Biochemist: The target is a DsrE family protein from Archaeoglobaceae.

Target sequence: MPKLLVIISSGKEAKEKAKTGVLFAANSIKFGWAEKVEVVFFGASEEMLAEDEEFRQMVVDSFKDYKPLACRFIAESKGISDKLDFVRVEYVGKIINELIDEGFVPLVF

Starting nanobody, numbered sequentially along the chain: QLQLVESGGGLVQAGGSMRLSCAASRNISIFDMGWHRQAPGKQRELVAKIEYKSTNYADSVKGRFTISRDNTKNTVYLQMNSLKVEDTAVYYCAAGRAAGNWDYWGQGTQVTVSS

Backbone model:
Amino acid sequence: MPKLLVIISSGKEAKEKAKTGVLFAANSIKFGWAEKVEVVFFGASEEMLAEDEEFRQMVVDSFKDYKPLACRFIAESKGISDKLDFVRVEYVGKIINELIDEGFVPLVF
Amino acid sequence: QLQLVESGGGLVQAGGSMRLSCAASRNISIFDMGWHRQAPGKQRELVAKIEYKSTNYADSVKGRFTISRDNTKNTVYLQMNSLKVEDTAVYYCAAGRAAGNWDYWGQGTQVTVSS
């Protein structure tokens, strides 16, 4: 079974693509399709997490016990860190590279 | 994989203090970290945990034990003060990515509190 790194970067102009990524990651966890799953919100998706109540609620509902990552640099530069308490806000660049080095397969949505 | 190694255990007099350390093999910033203990003949129990934005303690150690982390050293600490004989146990460091789930465990360090 694979180790998946699901990077969700699509924002409001491609909301359905971002939602597909969330659903794929959540189902991979729920049904055990992958050995491990890590989810990173990285880019325009972070503003959508802060501003789109439907998307935020979908993410909260999808990952109740598991807490996805979001990029701290983008969250701070956009002033939205205080709206992202349901995810872990981290400097994800090094973390992404460490996960790939450990054999996680990246998929970008 | 994440490897965890505890240190700092040993023999201490009741009323004394001891600090446990848990060295991680890589960056722990994304993990919830916890200390558990198992006394002879008892089930393993959570003592303290440090999550993204919160810390929690078992009632039996509140005010006496403090969990902390140093991400620059990939290390978690348990400061134990006012130790009691009842604190005698093997102490385990644990890490997880989901609330209530501990995926990685150390081998444990013995703490013995003598009266």

Structural biologist: Every structure and outcome here is a computed prediction, not a measurement.

Biochemist: How do Ile30Thr, Phe31Ile and Tyr52Asp alter the way the binder recognises the target?

Structural biologist: Predicted recognition worsens sharply. In the starting binder, our baseline, Ile30 rests against target Leu69 and Ile95, Phe31 makes a backbone hydrogen bond to target Arg88, and Tyr52 lies against target Val87 and Arg88. The variant has no reliable placement. Lost nonpolar surface may contribute, but no single mutation can be blamed.

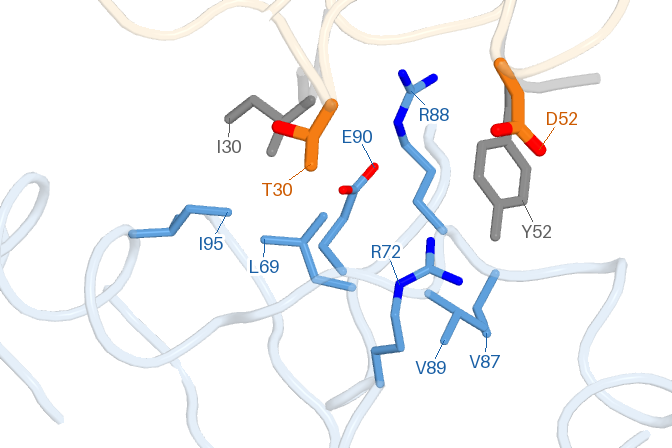
Ile30Thr and Tyr52Asp overlaid on the earlier pose, with old side chains gray, new ones orange and target residues, including Leu69, Arg88 and Ile95, blue. Each close-up shows one of several predicted models, with close polar atoms joined by dashes; the text counts only contacts that most of the models share.

Biochemist: I'm thinking about Phe31Lys for the binder. Worth it?

Structural biologist: Probably not; binding is predicted to fall steeply. Phe31, in CDR1, bonds to target Arg88 through its backbone, which lysine could also do, yet no dependable pose emerges. Perhaps the ring supports the loop's shape, or a positive charge is unwelcome near that arginine.

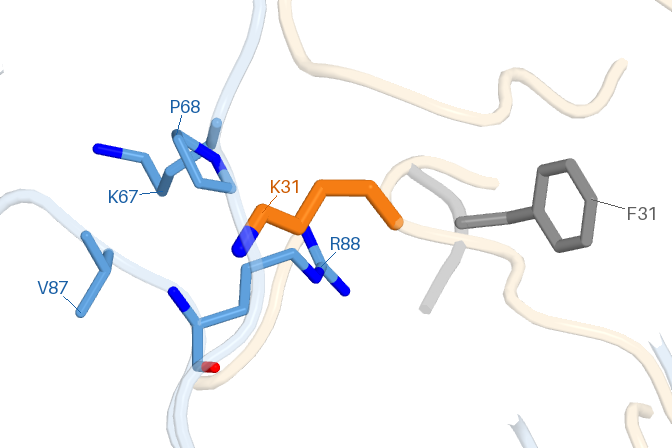
Phe31Lys overlaid on the earlier pose, near target Lys67, Val87 and Arg88.

Biochemist: Would Ala98Ser be a step backward?

Structural biologist: No, the prediction is more like standing still. Ala98 in CDR3 leans on target Asp65, while serine only grazes Asp65 and Tyr66. The added hydroxyl appears to find no useful partner, and the baseline keeps alanine.

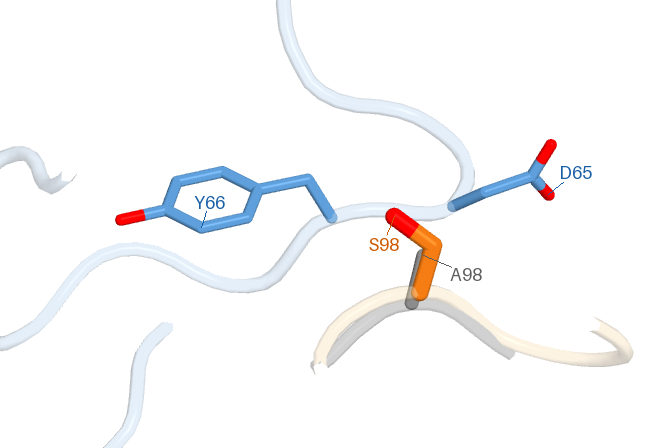
Ala98Ser beside target Asp65 and Tyr66.

Biochemist: Describe the change in predicted affinity resulting from Ser29Val.

Structural biologist: Predicted affinity holds about steady. Valine keeps this CDR1 position's backbone hydrogen bond to target Arg88 and adds packing against target Glu90 and Ile95. However, binder Phe31 loses its own bond to Arg88, which may offset the gain. The baseline is unchanged.

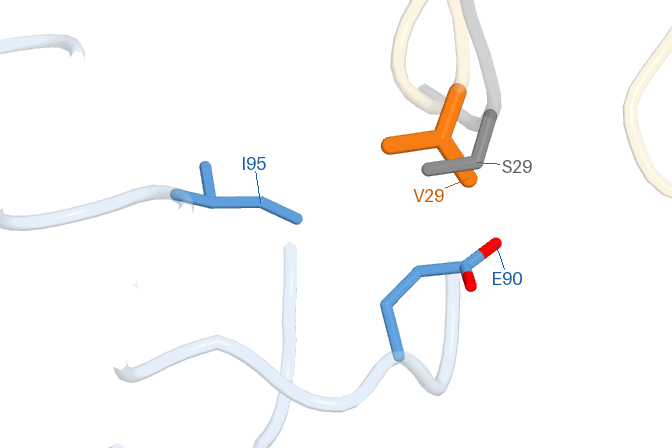
Ser29Val beside target Glu90 and Ile95.

Biochemist: What do Asn27Phe, Ile30Tyr and Gly100Tyr do to recognition?

Structural biologist: Recognition is predicted to improve, and this becomes the baseline. In CDR1, Asn27 hardly reaches target Glu98, whereas phenylalanine lies against Lys94 and Glu98. Tyr30 retains isoleucine's contacts and adds target Glu90. Tyr100 in CDR3 finds no consistent partner. Broader coverage of the target helix plausibly helps, though the three mutations share the credit.

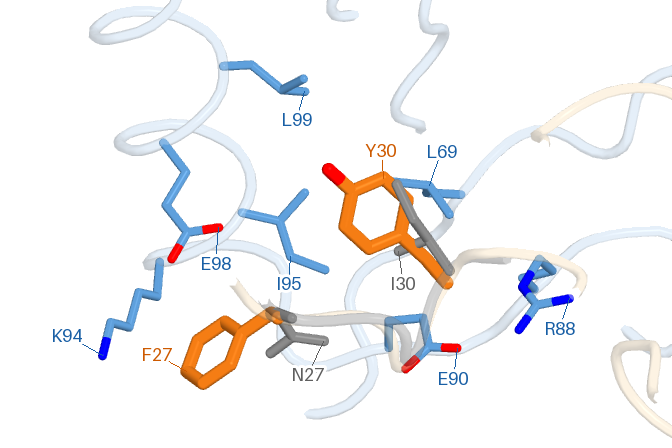
Ile30Tyr and Asn27Phe with target Leu69, Glu90, Lys94, Ile95 and Glu98.

Biochemist: Are Phe27Met, Ser29Asp, Tyr30Leu and Tyr104Leu worth making together?

Structural biologist: Probably not; predicted binding falls, so the baseline stands. Met27 gains target Ile95, but Leu30 keeps only Ile95, giving up Leu69, Glu90 and Arg88. Asp29 puts a negative charge beside target Glu90, where serine offers a hydrogen bond, and Leu104 loses tyrosine's bond to target Lys36. Repulsion and thinner packing could both matter.

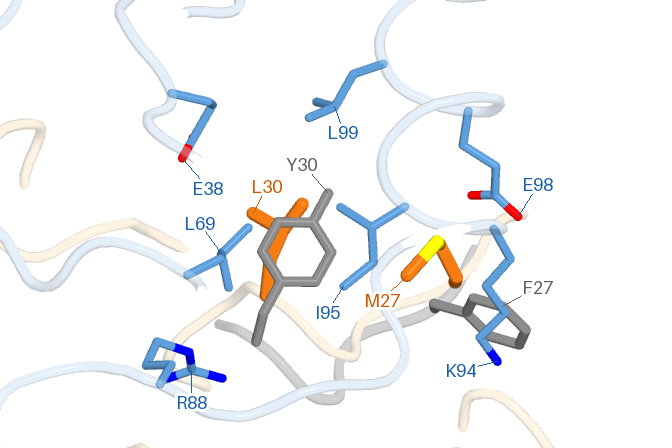
Tyr30Leu and Phe27Met with target Leu69, Arg88, Lys94 and Ile95.

Biochemist: Would Phe27Met, Tyr52Asn, Arg97Gly and Tyr104Arg set the binder back?

Structural biologist: Yes, modelled binding worsens greatly, with no trustworthy pose. In the baseline, Arg97 of CDR3 forms a salt bridge with target Glu38 and hydrogen bonds to Tyr66 and the Lys67 backbone. Glycine has no side chain to replace these, but three aromatic residues disappear too, so the cause is unresolved.

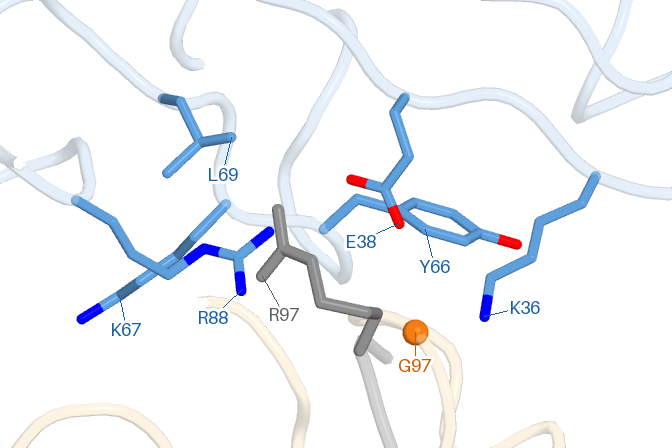
Arg97Gly with target Glu38, Tyr66, Lys67 and Arg88.

Biochemist: What happens to predicted affinity with Ala99His?

Structural biologist: It falls, and alanine stays. Ala99 pairs backbone to backbone with target Asp65; histidine instead settles against target Ile29 and Tyr66. New contacts form elsewhere, but target Arg88 loses its hydrogen bond with binder Ser29 and its salt bridge with binder Asp32. The bulkier residue seems to shift the binder at a net cost.

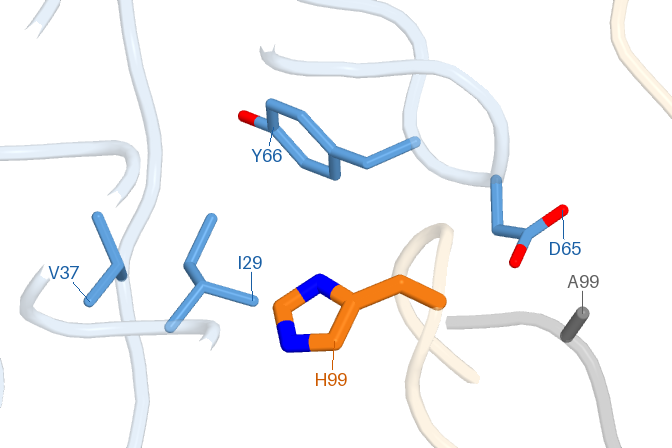
Ala99His near target Ile29, Asp65 and Tyr66, with the old binder overlaid on the new pose.

Biochemist: How is recognition affected by Phe27Tyr, Ser29Arg, Ala98Leu and Tyr104Arg?

Structural biologist: It is predicted to become much worse. Baseline Phe27 covers target Lys94 and Glu98, Ser29 bonds to Arg88 and Glu90, Ala98 skims Asp65, and Tyr104 bonds to Lys36. Larger side chains might crowd the interface, and Arg104 might repel target Lys36, but the variant cannot be placed well enough to tell.

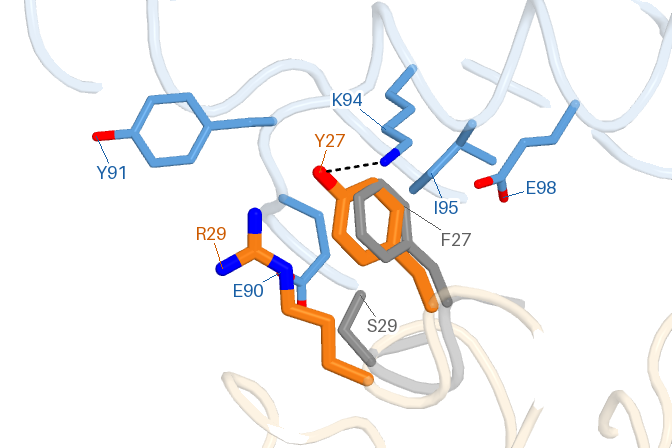
Ser29Arg and Phe27Tyr with target Glu90, Lys94, Ile95 and Glu98.

Biochemist: Consider Phe27Arg, Tyr30Arg and Tyr52Thr. Worth it?

Structural biologist: Probably not; a large loss of binding is expected. The binder gives up rings that cover target Lys94, Leu69, Ile95 and Arg88, and no convincing pose remains. Arginine is probably a poor match for the nonpolar patch at Leu69 and Ile95, although its effect is not isolated.

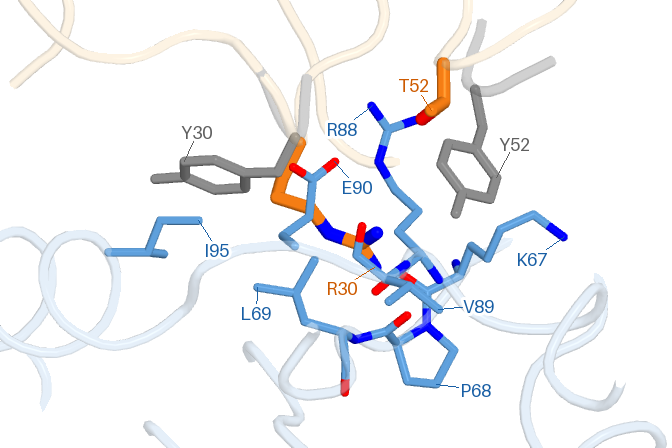
Tyr30Arg and Tyr52Thr overlaid on the earlier pose, near target Leu69, Arg88 and Ile95.

Biochemist: Would Phe27Glu, Phe31Gln and Tyr104Phe be a step backward?

Structural biologist: Yes, a long one in predicted binding, and the pose is uncertain. Glu27 would bring a negative charge toward target Glu98, and Phe104 lacks the hydroxyl for bonding to target Lys36. Binder Phe31 only brushes target Arg88, so any cost of replacing it may be indirect.

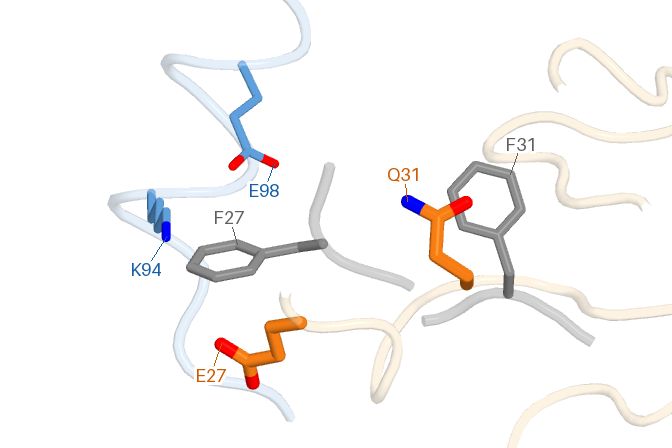
Phe27Glu and Phe31Gln, with target Lys94 and Glu98.

Biochemist: Describe what Phe27Leu does to predicted affinity.

Structural biologist: Predicted affinity rises, giving a new baseline. Leucine keeps the packing against target Lys94 and Glu98, adds Ile95, and makes a backbone hydrogen bond to Glu98. Binder Arg26 now leans on Glu98 too. The smaller, branched side chain may let CDR1 sit closer to the helix.

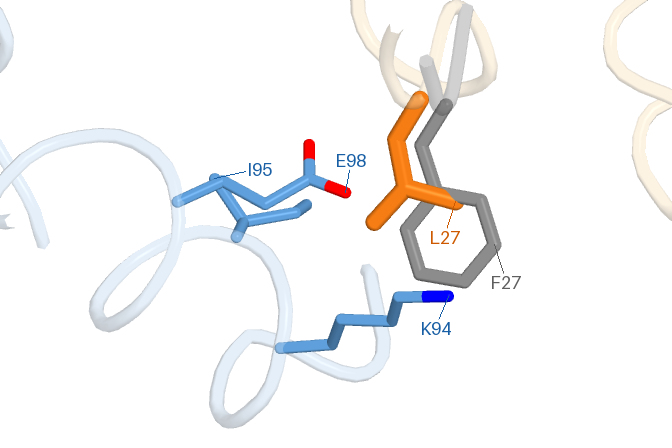
Phe27Leu beside target Lys94, Ile95 and Glu98.

Biochemist: How do Ser29Val, Arg97Tyr, Ala98Ser and Ala99His alter recognition?

Structural biologist: Modelled recognition improves, and all four enter the baseline. Val29 trades its backbone bond to target Arg88 for packing against Glu90 and Ile95. Tyr97 gives up arginine's salt bridge with target Glu38, but nestles against Lys36, Glu38 and Phe104 and removes a positive charge near Arg88. Ser98 and His99 both meet target Tyr66. Elsewhere, binder Tyr30 gains target Leu99 and a hydrogen bond to Glu98, while binder Asp32 loses its salt bridge to Arg88.

Alone on earlier baselines, Ser29Val and Ala98Ser are neutral and Ala99His is unfavourable. That makes Tyr97 a tempting explanation, but the mutations may depend on one another.

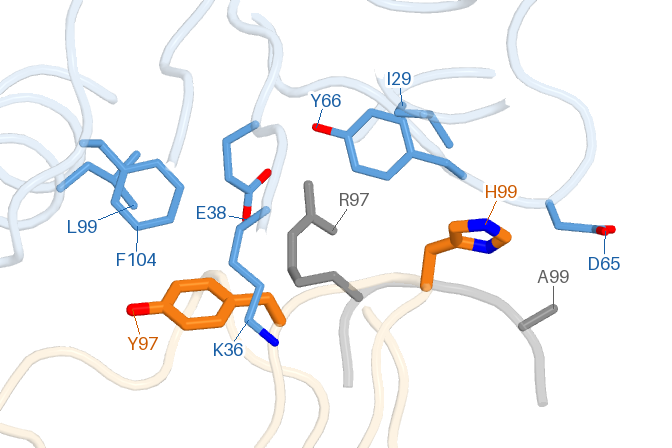
Arg97Tyr and Ala99His with target Lys36, Glu38, Tyr66 and Phe104.

Biochemist: What about Leu27Asn, Tyr30Ile and Ser98Ala? Worthwhile?

Structural biologist: Probably not; binding is predicted to weaken, so the baseline holds. Asn27 retains only a glancing contact with target Glu98. Ile30 still reaches target Ile95 and Leu99, but loses Leu69 and the hydrogen bond to Glu98. Ala98 meets target Tyr66 just as serine does, so the CDR1 mutations look the likelier cause.

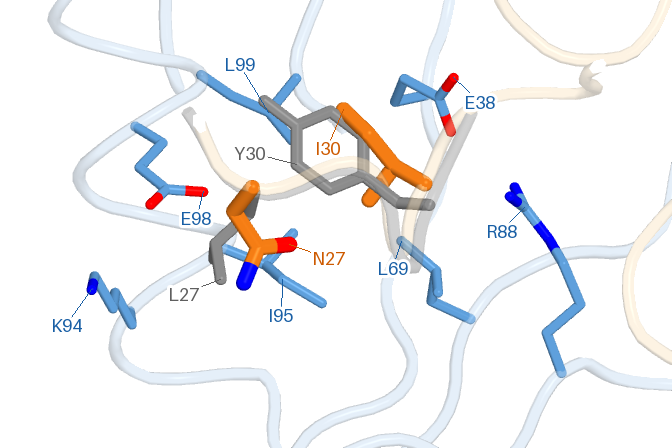
Tyr30Ile and Leu27Asn with target Leu69, Ile95, Glu98 and Leu99.

Biochemist: Would the binder lose ground with Leu27Asn, Asn56Asp, Tyr97Arg and Tyr100Gln?

Structural biologist: Yes, predicted binding drops heavily, and no reliable pose appears. The variant removes Leu27 from the target helix and Tyr97 from beside target Phe104. It also removes Tyr100, which in this baseline lies against target Lys36 and bonds to the Val37 backbone. Binder Asn56 has no lasting contact, so I suspect the three packing losses.

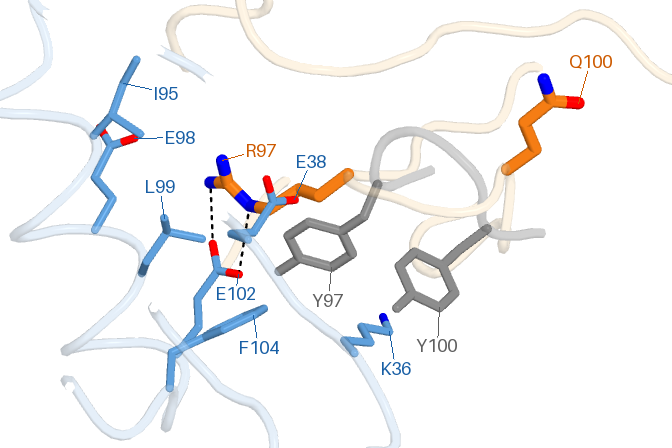
Tyr97Arg and Tyr100Gln with target Lys36, Glu38 and Phe104.

Biochemist: How does predicted affinity respond to Leu27Asn, Tyr30Ile and Tyr97Arg?

Structural biologist: It falls sharply. Arg97 restores the salt bridge to target Glu38, and binder Asp32 regains Arg88. But Asn27 scarcely meets the helix, Ile30 lacks tyrosine's hydrogen bonds, and Arg97 leaves target Phe104 and sits near the like charge of Arg88. The same CDR1 mutations cost less alongside Ser98Ala, which suggests that Tyr97 matters in this setting.

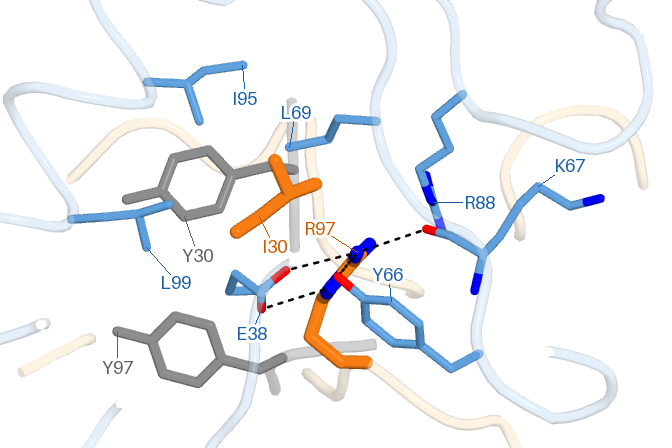
Tyr97Arg and Tyr30Ile with target Glu38, Tyr66, Leu69, Arg88 and Ile95.

Biochemist: How do Arg26His, Tyr97Leu, Ser98Met and Asp103Glu change recognition?

Structural biologist: Predicted recognition is far poorer, and the baseline stays. His26 touches target Glu98 and hydrogen bonds to Glu102, but loses arginine's salt bridges to Asp101 and Glu102. Leu97 keeps target Glu38 and Phe104 but not Lys36, and Met98 moves from target Tyr66 to Lys67 and Arg88. Glu103 preserves a salt bridge with target Lys36 while approaching negatively charged Glu35. Poorer charge matching may be part of the cost.

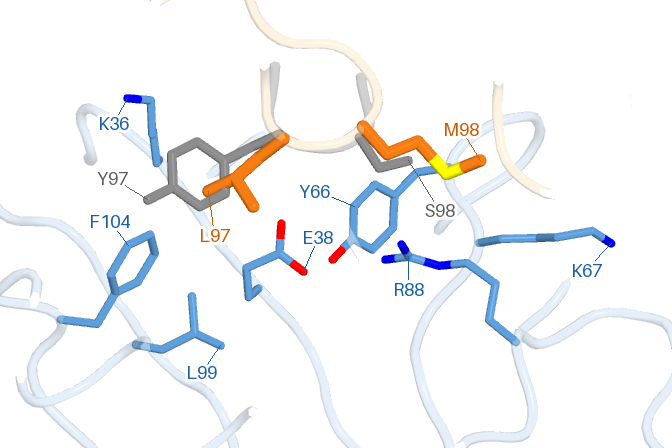
Tyr97Leu and Ser98Met with target Lys36, Glu38, Tyr66, Arg88 and Phe104.

Biochemist: Which design comes out best overall?

Structural biologist: The current baseline, which differs from the start by Asn27Leu, Ser29Val, Ile30Tyr, Arg97Tyr, Ala98Ser, Ala99His and Gly100Tyr. It is predicted to bind far better, with moderate confidence in the modelled interface.

Final sequence: QLQLVESGGGLVQAGGSMRLSCAASRLIVYFDMGWHRQAPGKQRELVAKIEYKSTNYADSVKGRFTISRDNTKNTVYLQMNSLKVEDTAVYYCAAGYSHYNWDYWGQGTQVTVSS

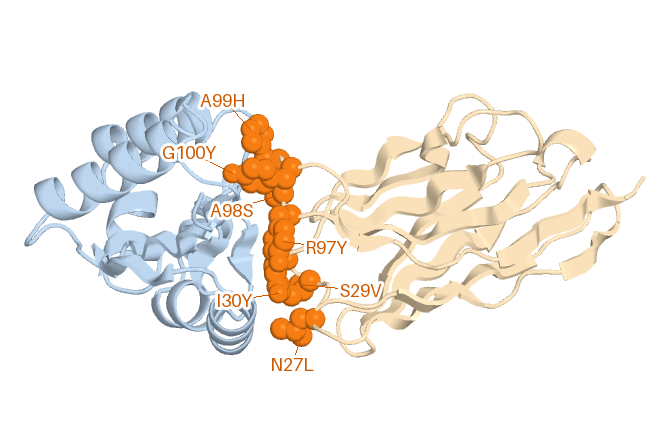
The whole final complex, with the target pale blue, the binder pale orange and side chains that differ from the start as orange spheres.

Biochemist: What does this target want from a binder?

Structural biologist: The predictions favour a CDR1 that fits closely around target Ile95. That means leucine at binder position 27, the one improvement traced to a single mutation, and Tyr30, whose side chain offers both packing and hydrogen bonding. Val29 adds nonpolar contact, and positively charged Arg26 pairs with target Asp101 and Glu102. In CDR2, aromatic Tyr52 covers target Arg88 and Glu90 and bonds to the Val89 backbone.

In CDR3, they favour tyrosines at 97 and 100 around target Lys36, with Asp103 supplying the opposite charge. Ser98 and His99 rest on target Tyr66, though histidine is favoured only in combination. Most of these preferences come from grouped mutations, so they are best read as a set.

The predictions argue against replacing binder Phe31, despite its sparse contacts, against trading the packing residues at 27, 30 and 52 for charged or small polar ones, and against placing acids beside target Glu90 or Glu98. Nor do they always reward a salt bridge: with the final CDR3, aromatic packing at position 97 appears preferable to arginine's charge pair.